# A nanobody against a Pasteurellaceae ANR family regulator

The target, an ANR family transcriptional regulator or one domain of it: MNECEQIKQVWKQEYDEAAEAAAKTERSGNYYQAAELWKKAKEKALNLSQKEWCKRRYQYCISWASRREK

The starting nanobody (VHH): EVQLVESGGRLVRTGGSLRLSCAASGFTFSDYDMGWFRQAPGKEREVVAAIRGSDGSATHASFVKGRFTISRDNAKNTVYLQMNSLKPEDTAVYYCAANELTEDGDLSDFLYWGQGTQVTVSS

Modelled complex:
Amino acid sequence: MNECEQIKQVWKQEYDEAAEAAAKTERSGNYYQAAELWKKAKEKALNLSQKEWCKRRYQYCISWASRREK
Amino acid sequence: EVQLVESGGRLVRTGGSLRLSCAASGFTFSDYDMGWFRQAPGKEREVVAAIRGSDGSATHASFVKGRFTISRDNAKNTVYLQMNSLKPEDTAVYYCAANELTEDGDLSDFLYWGQGTQVTVSS
């Protein structure tokens, strides 16, 4: 096994789980909760593109959270 | 210039404890994931533990679970390895390494390495 492969798999799994939980919550319309989950997923990102993606989804969810207060 | 300098390796008895330090310079320390690796003579280098720059979460190799703890102090640009319950098979040169985040990579290999510090565990 490559010297980093074990750790890469652990970190990849952590990000995938966090991002999927955020996305699932967002798809259900729970934008406030989804925003919190996107913040957590961003901390687990493995590269700069994933960090930017999580940031954009967070901003989207926060924008929609106020619209759902009705 | 990126530099990683390990220290703290020495001779200790079986069952003893040792704390390794790695001083980092030349980059924004909190943006880098850090790791400890080791290599015994005639063996392949293996990961011991790694710690995220983003949230400080740590992952340890299964063979050191419960005995070694990686940590970081971003104010001092330093990563540590606390080694407890040392065994002769822990004898190795221990290396500090840093992994730079890339734009689209799945996670690049650790690109920057220290020169190593020798840990020797006697019976």
């Amino acid at each position: 096994m490559n010297e980093c492969e074990q750790i890469k798999q652990v970190w990849k799994q952590e990000y995938d789980e966090a991002a999927e939980a955020a996305a699932k919550t967002e798809r259900s319309g729970n934008y406030y909760q989804a925003a919190e989950l996107w913040k957590k997923a961003k901390e687990k990102a493995l590269n700069l593109s994933q960090k930017e993606w999580c940031k954009r989804r967070y901003q989207y969810c926060i924008s929609w959270a106020s619209r759902r207060e009705k | 210039e990126v530099q990683l300098v390990e220290s703290g390796g020495r001779l200790v008895r079986t069952g003893g404890s040792l704390r390794l330090s790695c001083a980092a310079s030349g980059f924004t320390f909190s943006d880098y994931d850090m790791g400890w690796f080791r290599q015994a003579p005639g063996k392949e280098r293996e990961v011991v533990a790694a710690i995220r720059g983003s949230d400080g979460s740590a992952t340890h190799a299964s063979f050191v679970k419960g005995r070694f703890t990686i940590s970081r102090d971003n104010a001092k640009n330093t990563v540590y390895l606390q080694m407890n319950s040392l065994k002769p098979e822990d004898t190795a040169v221990y290396y500090c390494a840093a992994n730079e985040l890339t734009e689209d990579g799945d996670l690049s290999d650790f690109l920057y390495w220290g020169q190593g510090t020798q840990v020797t565990v006697s019976s």

The site comprised a target helix running from Glu3 to Glu14, with Trp11 exposed, and a stretch from Glu43 to Lys51 that included the Ala45–Asn47 loop. Numbering is sequential along each chain, not by an antibody scheme. All structures and binding outcomes here were computed, and none was measured. Each round edited the working design, meaning the best one so far.

## CDR3 and the Trp11 helix

Round 1 made the binder edits Asp33Thr and Thr102Asp. Asp33 had rested against target Trp11, and Thr102 had shared a backbone hydrogen bond with target Leu48. Due to these edits, the predicted interaction was undermined. The variant could not be placed reliably, leaving the cause unclear, and was dropped.

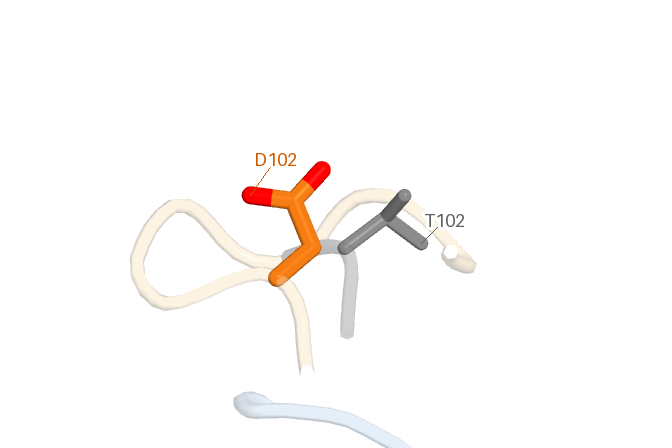
Thr102Asp, with no target residue near enough to draw; close-ups show old side chains in gray, new ones in orange and target residues in blue. In every panel, a dashed line is a polar contact in that particular model; the text goes by what most predictions agree on, which may be fewer bonds.

Round 2 tried Ile51Tyr and Leu107Asp. Ile51 had grazed target Trp11, while Leu107 had packed against target Lys8 and Trp11. For predicted binding, the pair was detrimental and was discarded. No dependable pose emerged, perhaps because a carboxylate suited that hydrophobic contact poorly.

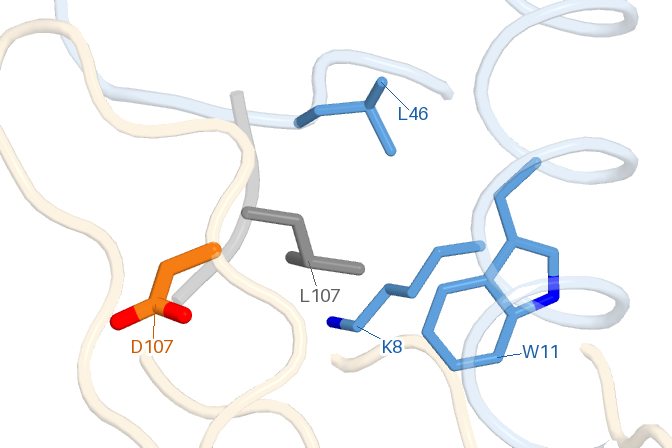
Leu107Asp beside target Lys8, Trp11 and Leu46.

Round 3 introduced Asp104Glu and Ser108Leu. Asp104 had hydrogen-bonded to target Ser49, and Ser108 had scarcely reached target Lys8. After these edits, the binder showed a predicted gain in affinity and became the working design. Glu104 had no steady partner, but Leu108 lay against target Cys4, Ile7, Lys8 and Trp11. Covering that largely nonpolar surface probably helped, though neither edit was tested alone.

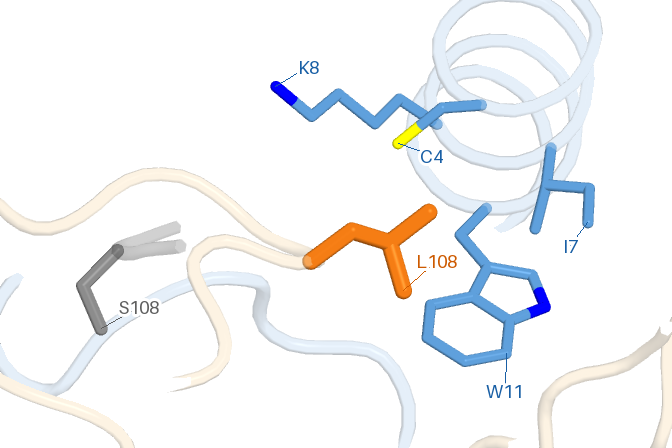
Ser108Leu with target Cys4, Ile7, Lys8 and Trp11, the old binder overlaid on the new pose.

## Around the target's Leu48

Round 4 changed the binder by Arg52Leu and Leu101Ser. Arg52 had touched the target's Trp11 and hydrogen-bonded to its Ala45 backbone; Leu101 had covered target Leu48 and Lys51. What followed for predicted binding was severe impairment, and neither edit was kept. No reliable pose remained, plausibly because the edits removed both hydrogen bonding and hydrophobic bulk.

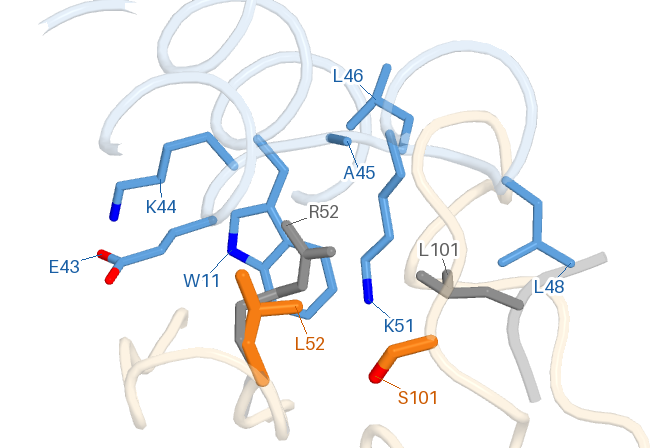
Arg52Leu and Leu101Ser overlaid on the earlier pose, near target Trp11, Ala45, Leu48 and Lys51.

Round 5 paired Leu101Asp with Leu108Gly, replacing the leucines on target Leu48 and the Trp11 helix. The variant was predicted to be far less able to bind and was set aside. Its placement was uncertain, but stripping nonpolar side chains from both patches was a likely cause.

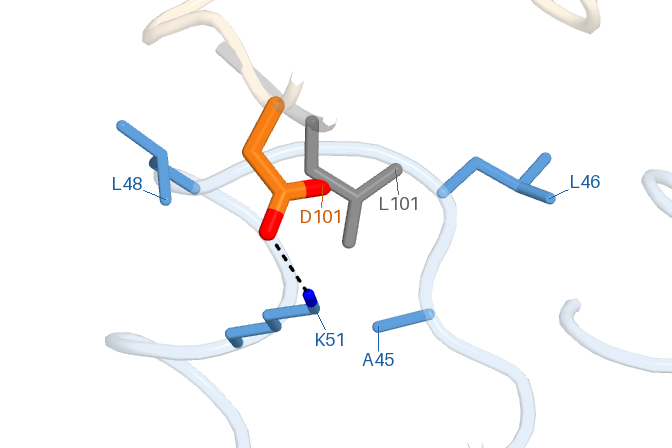
Leu101Asp near target Ala45, Leu46, Leu48 and Lys51.

Round 6 combined Glu103Tyr with the reversion Leu108Ser. Glu103 had held target Ser49 through backbone and side chain, while Leu108 had covered the Trp11 helix. Due to the pair, the modelled interaction was weakened, so the working design stood. Tyr103 kept a backbone bond and packed against target Leu48 and Ser49, but Ser108 offered only a backbone bond to target Lys8. Lost helix packing may have outweighed the tyrosine's contacts.

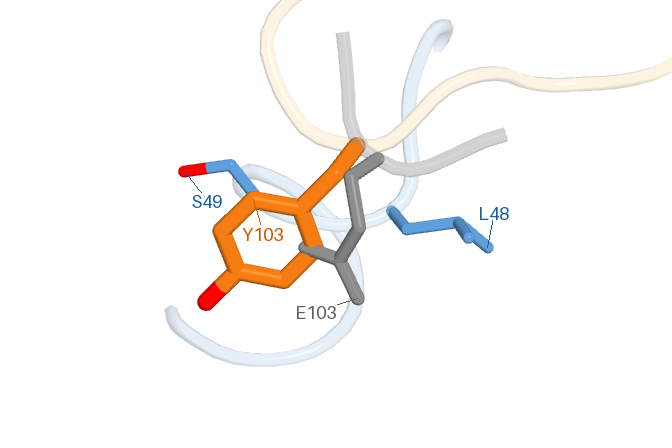
Glu103Tyr beside target Leu48 and Ser49.

Round 7 made Leu101Tyr, Asp106Phe and Leu107Ile. On the target, Leu101 had touched Leu48 and Lys51, Asp106 had grazed Lys8, and Leu107 had met Lys8, Trp11 and Leu46. As far as predicted binding went, the set was beneficial and was carried forward. Tyr101 additionally reached target Leu46, Ile107 kept the same partners, and Phe106 brushed target Lys12 and Leu46. Binder Arg52 gained a salt bridge to target Glu14. That bridge and the tyrosine's broad ring may both have contributed.

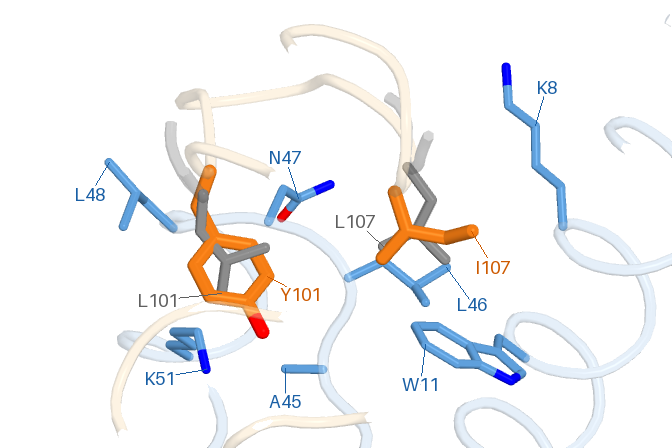
Leu107Ile and Leu101Tyr among target Lys8, Trp11, Leu46, Leu48 and Lys51.

Round 8 tried Tyr101Val and Ile107Leu, at positions that had both touched target Leu46. Afterwards the binder showed a large predicted loss in affinity, and both were dropped. Leu107 matched the isoleucine's partners, whereas Val101 met target Asn47 and Leu48 but lost Leu46 and Lys51. Valine was probably too short to span the patch.

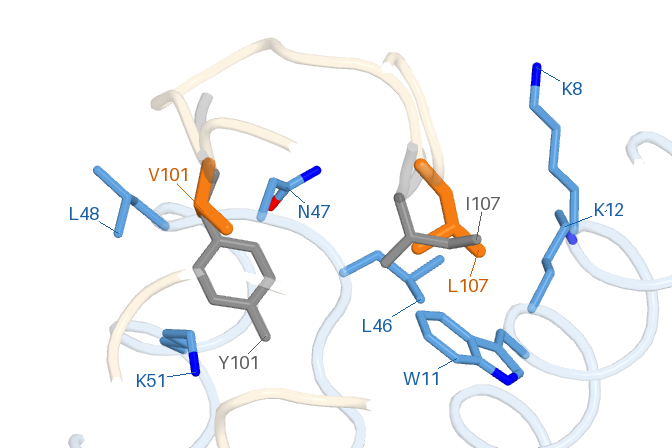
Ile107Leu and Tyr101Val among target Trp11, Leu46, Asn47, Leu48 and Lys51.

## CDR2 and the contacts with target Ser49

Round 9 altered the binder by Thr59Trp and Glu103Val. Thr59 had packed against target Ile7 and Trp11, hydrogen-bonding to the latter, and Glu103 had bonded to target Ser49. Heavy impairment of predicted binding followed, and the variant was discarded. Trp59 lay against target Glu3, Gln6 and Ile7, no longer holding Trp11, while Val103 kept only backbone bonds. Nearby framework contacts also vanished, suggesting that the bulky indole crowded the helix.

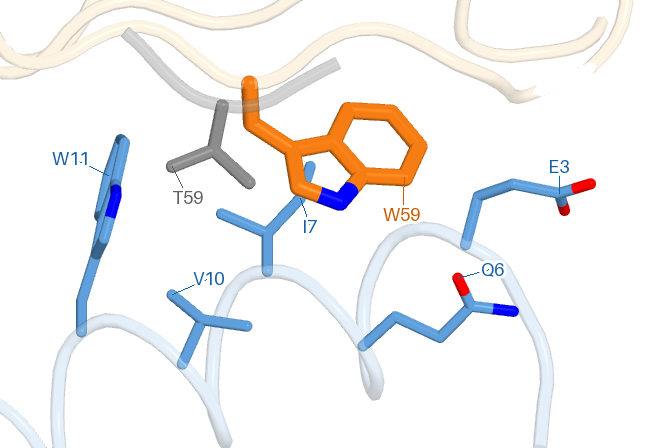
Thr59Trp beside target Glu3, Gln6, Ile7, Val10 and Trp11.

Round 10 combined Asp33Thr, Thr102Asp and Glu104Ser. The old residues had contacted target Trp11, Leu48 and Ser49 respectively, Glu104 by now through a hydrogen bond. The variant was expected to be much less able to bind and was not kept. Thr33 stayed on target Trp11, but positions 102 and 103 lost their backbone bonds and Ser104 had no steady partner. Disturbed backbone pairing was a plausible cause.

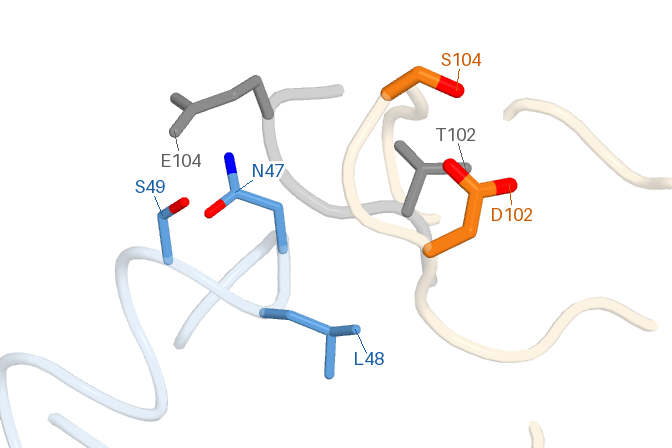
Thr102Asp and Glu104Ser near target Asn47, Leu48 and Ser49.

Round 11 made Glu100Asn, Thr102Asp and Leu111Lys. Only Thr102 had held a steady contact, with target Leu48. Due to these edits, the predicted interaction was badly undermined, and all were dropped. Asn100 and Lys111 found no lasting partners, Asp102 skimmed the target, and binder Glu103 lost its bonds to target Ser49. The resemblance to round 10 cast suspicion on Asp102.

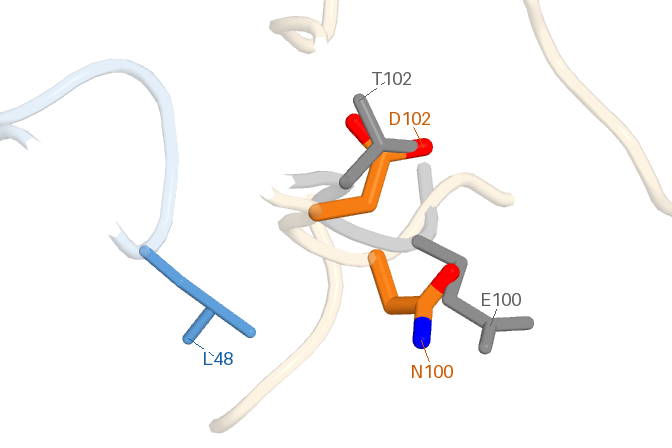
Thr102Asp and Glu100Asn with target Leu48.

Round 12 tried Asp55Ala, Ser57Arg and Gly105Asp. On the target, Asp55 had formed a salt bridge with Lys44, Ser57 had grazed Trp11 and Lys44, and the Gly105 backbone had bonded to Asn47. For modelled binding, the set was strongly detrimental and was abandoned. Arg57 took over binder Arg52's bridge to target Glu14, while the bonds from positions 55 and 105 disappeared. The new ion pair apparently just replaced an existing one.

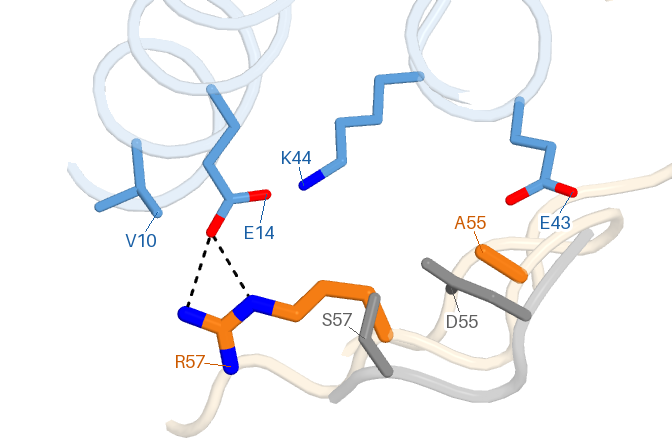
Ser57Arg and Asp55Ala near target Val10, Glu14, Glu43 and Lys44.

Round 13 introduced Tyr101Asn and Glu103Asp. Tyr101 had spanned target Leu46, Leu48 and Lys51, and Glu103 had held target Ser49. After the edits, predicted affinity fell far below that of the working design, which stood. Asn101 retained only target Leu46. Asp103 still bonded to target Ser49, but the backbone pairing was gone. The shorter side chains may have left CDR3 poorly seated.

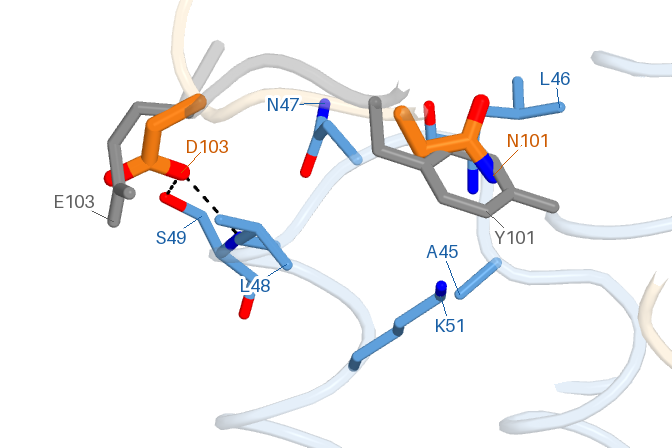
Glu103Asp and Tyr101Asn near target Leu46, Leu48, Ser49 and Lys51.

Round 14 changed the binder by Arg52Asn and Glu104Tyr. Arg52 had engaged target Trp11, Glu14 and Lys44, and Glu104 had bonded to target Ser49. What followed was a steep decline in predicted binding, and neither edit was retained. No trustworthy pose emerged; asparagine presumably lacked the reach and charge to replace arginine.

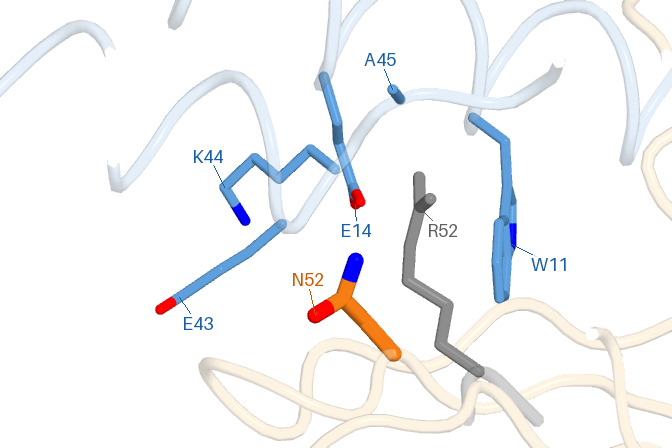
Arg52Asn among target Trp11, Glu14, Glu43, Lys44 and Ala45.

Round 15 paired Ser57Tyr with Thr102Ser. Ser57 had lightly touched target Trp11 and Lys44, and Thr102 had paired with the target's Leu48 backbone. The variant was computed to be far less able to bind and was dropped. Without a settled pose, crowding by tyrosine could not be distinguished from loosening of CDR3.

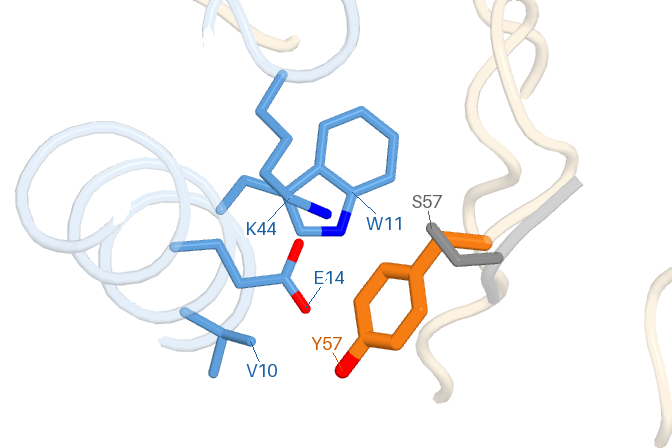
Ser57Tyr near target Val10, Trp11, Glu14 and Lys44.

## CDR3 and neighbouring CDR1

Round 16 made Glu104Asp, Ile107Leu and Leu108Tyr. On the target, Glu104 had bonded to Ser49, Ile107 had met Lys8, Trp11 and Leu46, and Leu108 had touched Cys4. Due to these edits, the predicted interaction was greatly weakened, and the working design stood. The variant had no reliable placement, so a poor fit for the larger Tyr108 remained only a possibility.

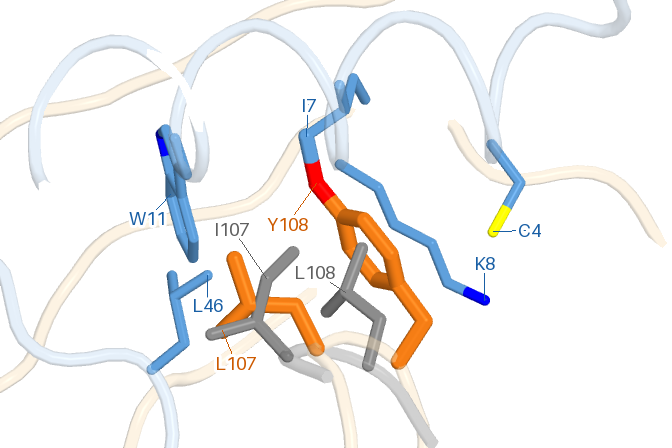
Leu108Tyr and Ile107Leu beside target Cys4, Ile7, Lys8, Trp11 and Leu46.

Round 17 combined Asp33Thr with Glu100Asn. Asp33 had rested on target Trp11, while Glu100 had lacked a steady target contact. As far as predicted binding went, the pair was highly beneficial and entered the working design. Contacts at the edited positions were unchanged and did not explain the gain. Packing shifted elsewhere, with binder Tyr101 reaching target Asn47 and binder Phe106 settling on target Lys8. Removing negative charges may have made burial of these loops less costly. Both edits had previously lost only alongside Thr102Asp, which further implicated that aspartate.

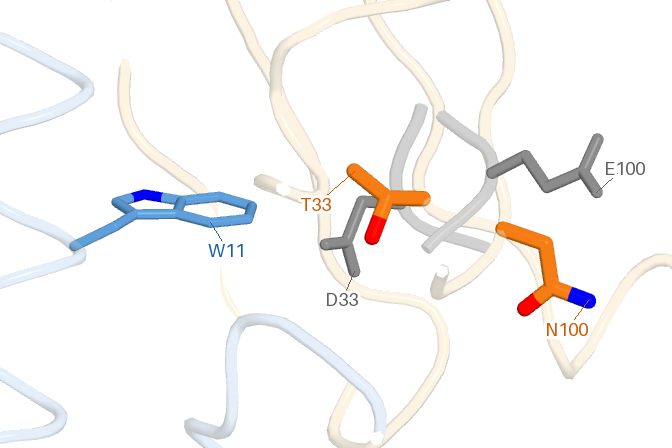
Asp33Thr and Glu100Asn with target Trp11.

Round 18 tried Tyr101Lys and Glu104Asp. Tyr101 had covered target Leu46, Asn47, Leu48 and Lys51, and Glu104 had bonded to target Ser49. After the edits, the binder showed a large predicted loss in affinity, and both were discarded. Lys101 found no steady partner, Asp104 only grazed target Leu48, and binder Glu103 and Gly105 lost backbone bonds. A positive charge probably suited the leucine patch beside target Lys51 poorly.

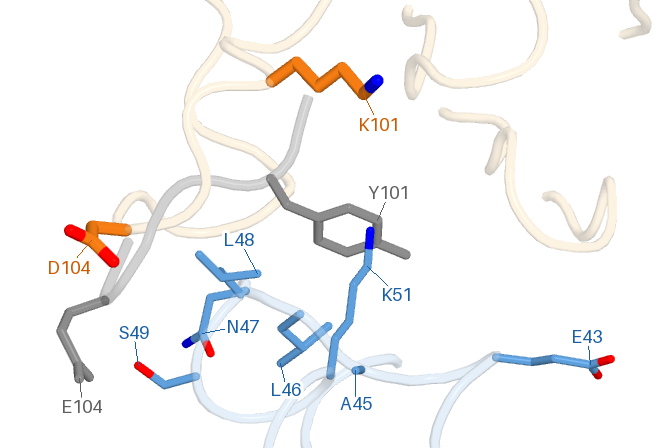
Tyr101Lys and Glu104Asp near target Leu46, Asn47, Leu48, Ser49 and Lys51.

## The whole interface

The best design came from round 17. It carried Asp33Thr, Glu100Asn, Leu101Tyr, Asp104Glu, Asp106Phe, Leu107Ile and Ser108Leu, had a confidently modelled interface, and was predicted to bind far better than the start.

Its sequence: EVQLVESGGRLVRTGGSLRLSCAASGFTFSDYTMGWFRQAPGKEREVVAAIRGSDGSATHASFVKGRFTISRDNAKNTVYLQMNSLKPEDTAVYYCAANNYTEEGFILDFLYWGQGTQVTVSS

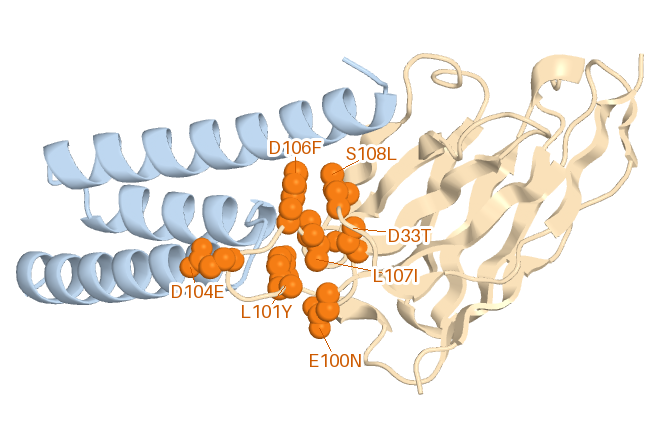
The final complex, with the target pale blue, the binder pale orange and side chains that differ from the start as orange spheres.

The predictions favored hydrophobic cover on both parts of the site, although every position was judged alongside other edits. Binder Ile107 and Leu108 supplied aliphatic packing on the Trp11 helix, with Phe106 nearby, and the aromatic Tyr101 spanned the target's Leu46–Lys51 patch. Binder residues 102 to 105 held target Asn47 to Ser49, mostly through backbone hydrogen bonds. In CDR2, the favored arrangement kept the long, positive Arg52 at target Trp11 and Glu14, acidic Asp55 at target Lys44, and small, polar Thr59 at target Trp11. Neutral polar residues at binder positions 33 and 100 were favored as a pair.

The predictions disfavored binders with short or charged side chains at 101, aspartate at 102 or 107, bulky residues at 57 or 59, or replacements for Arg52 or Leu108.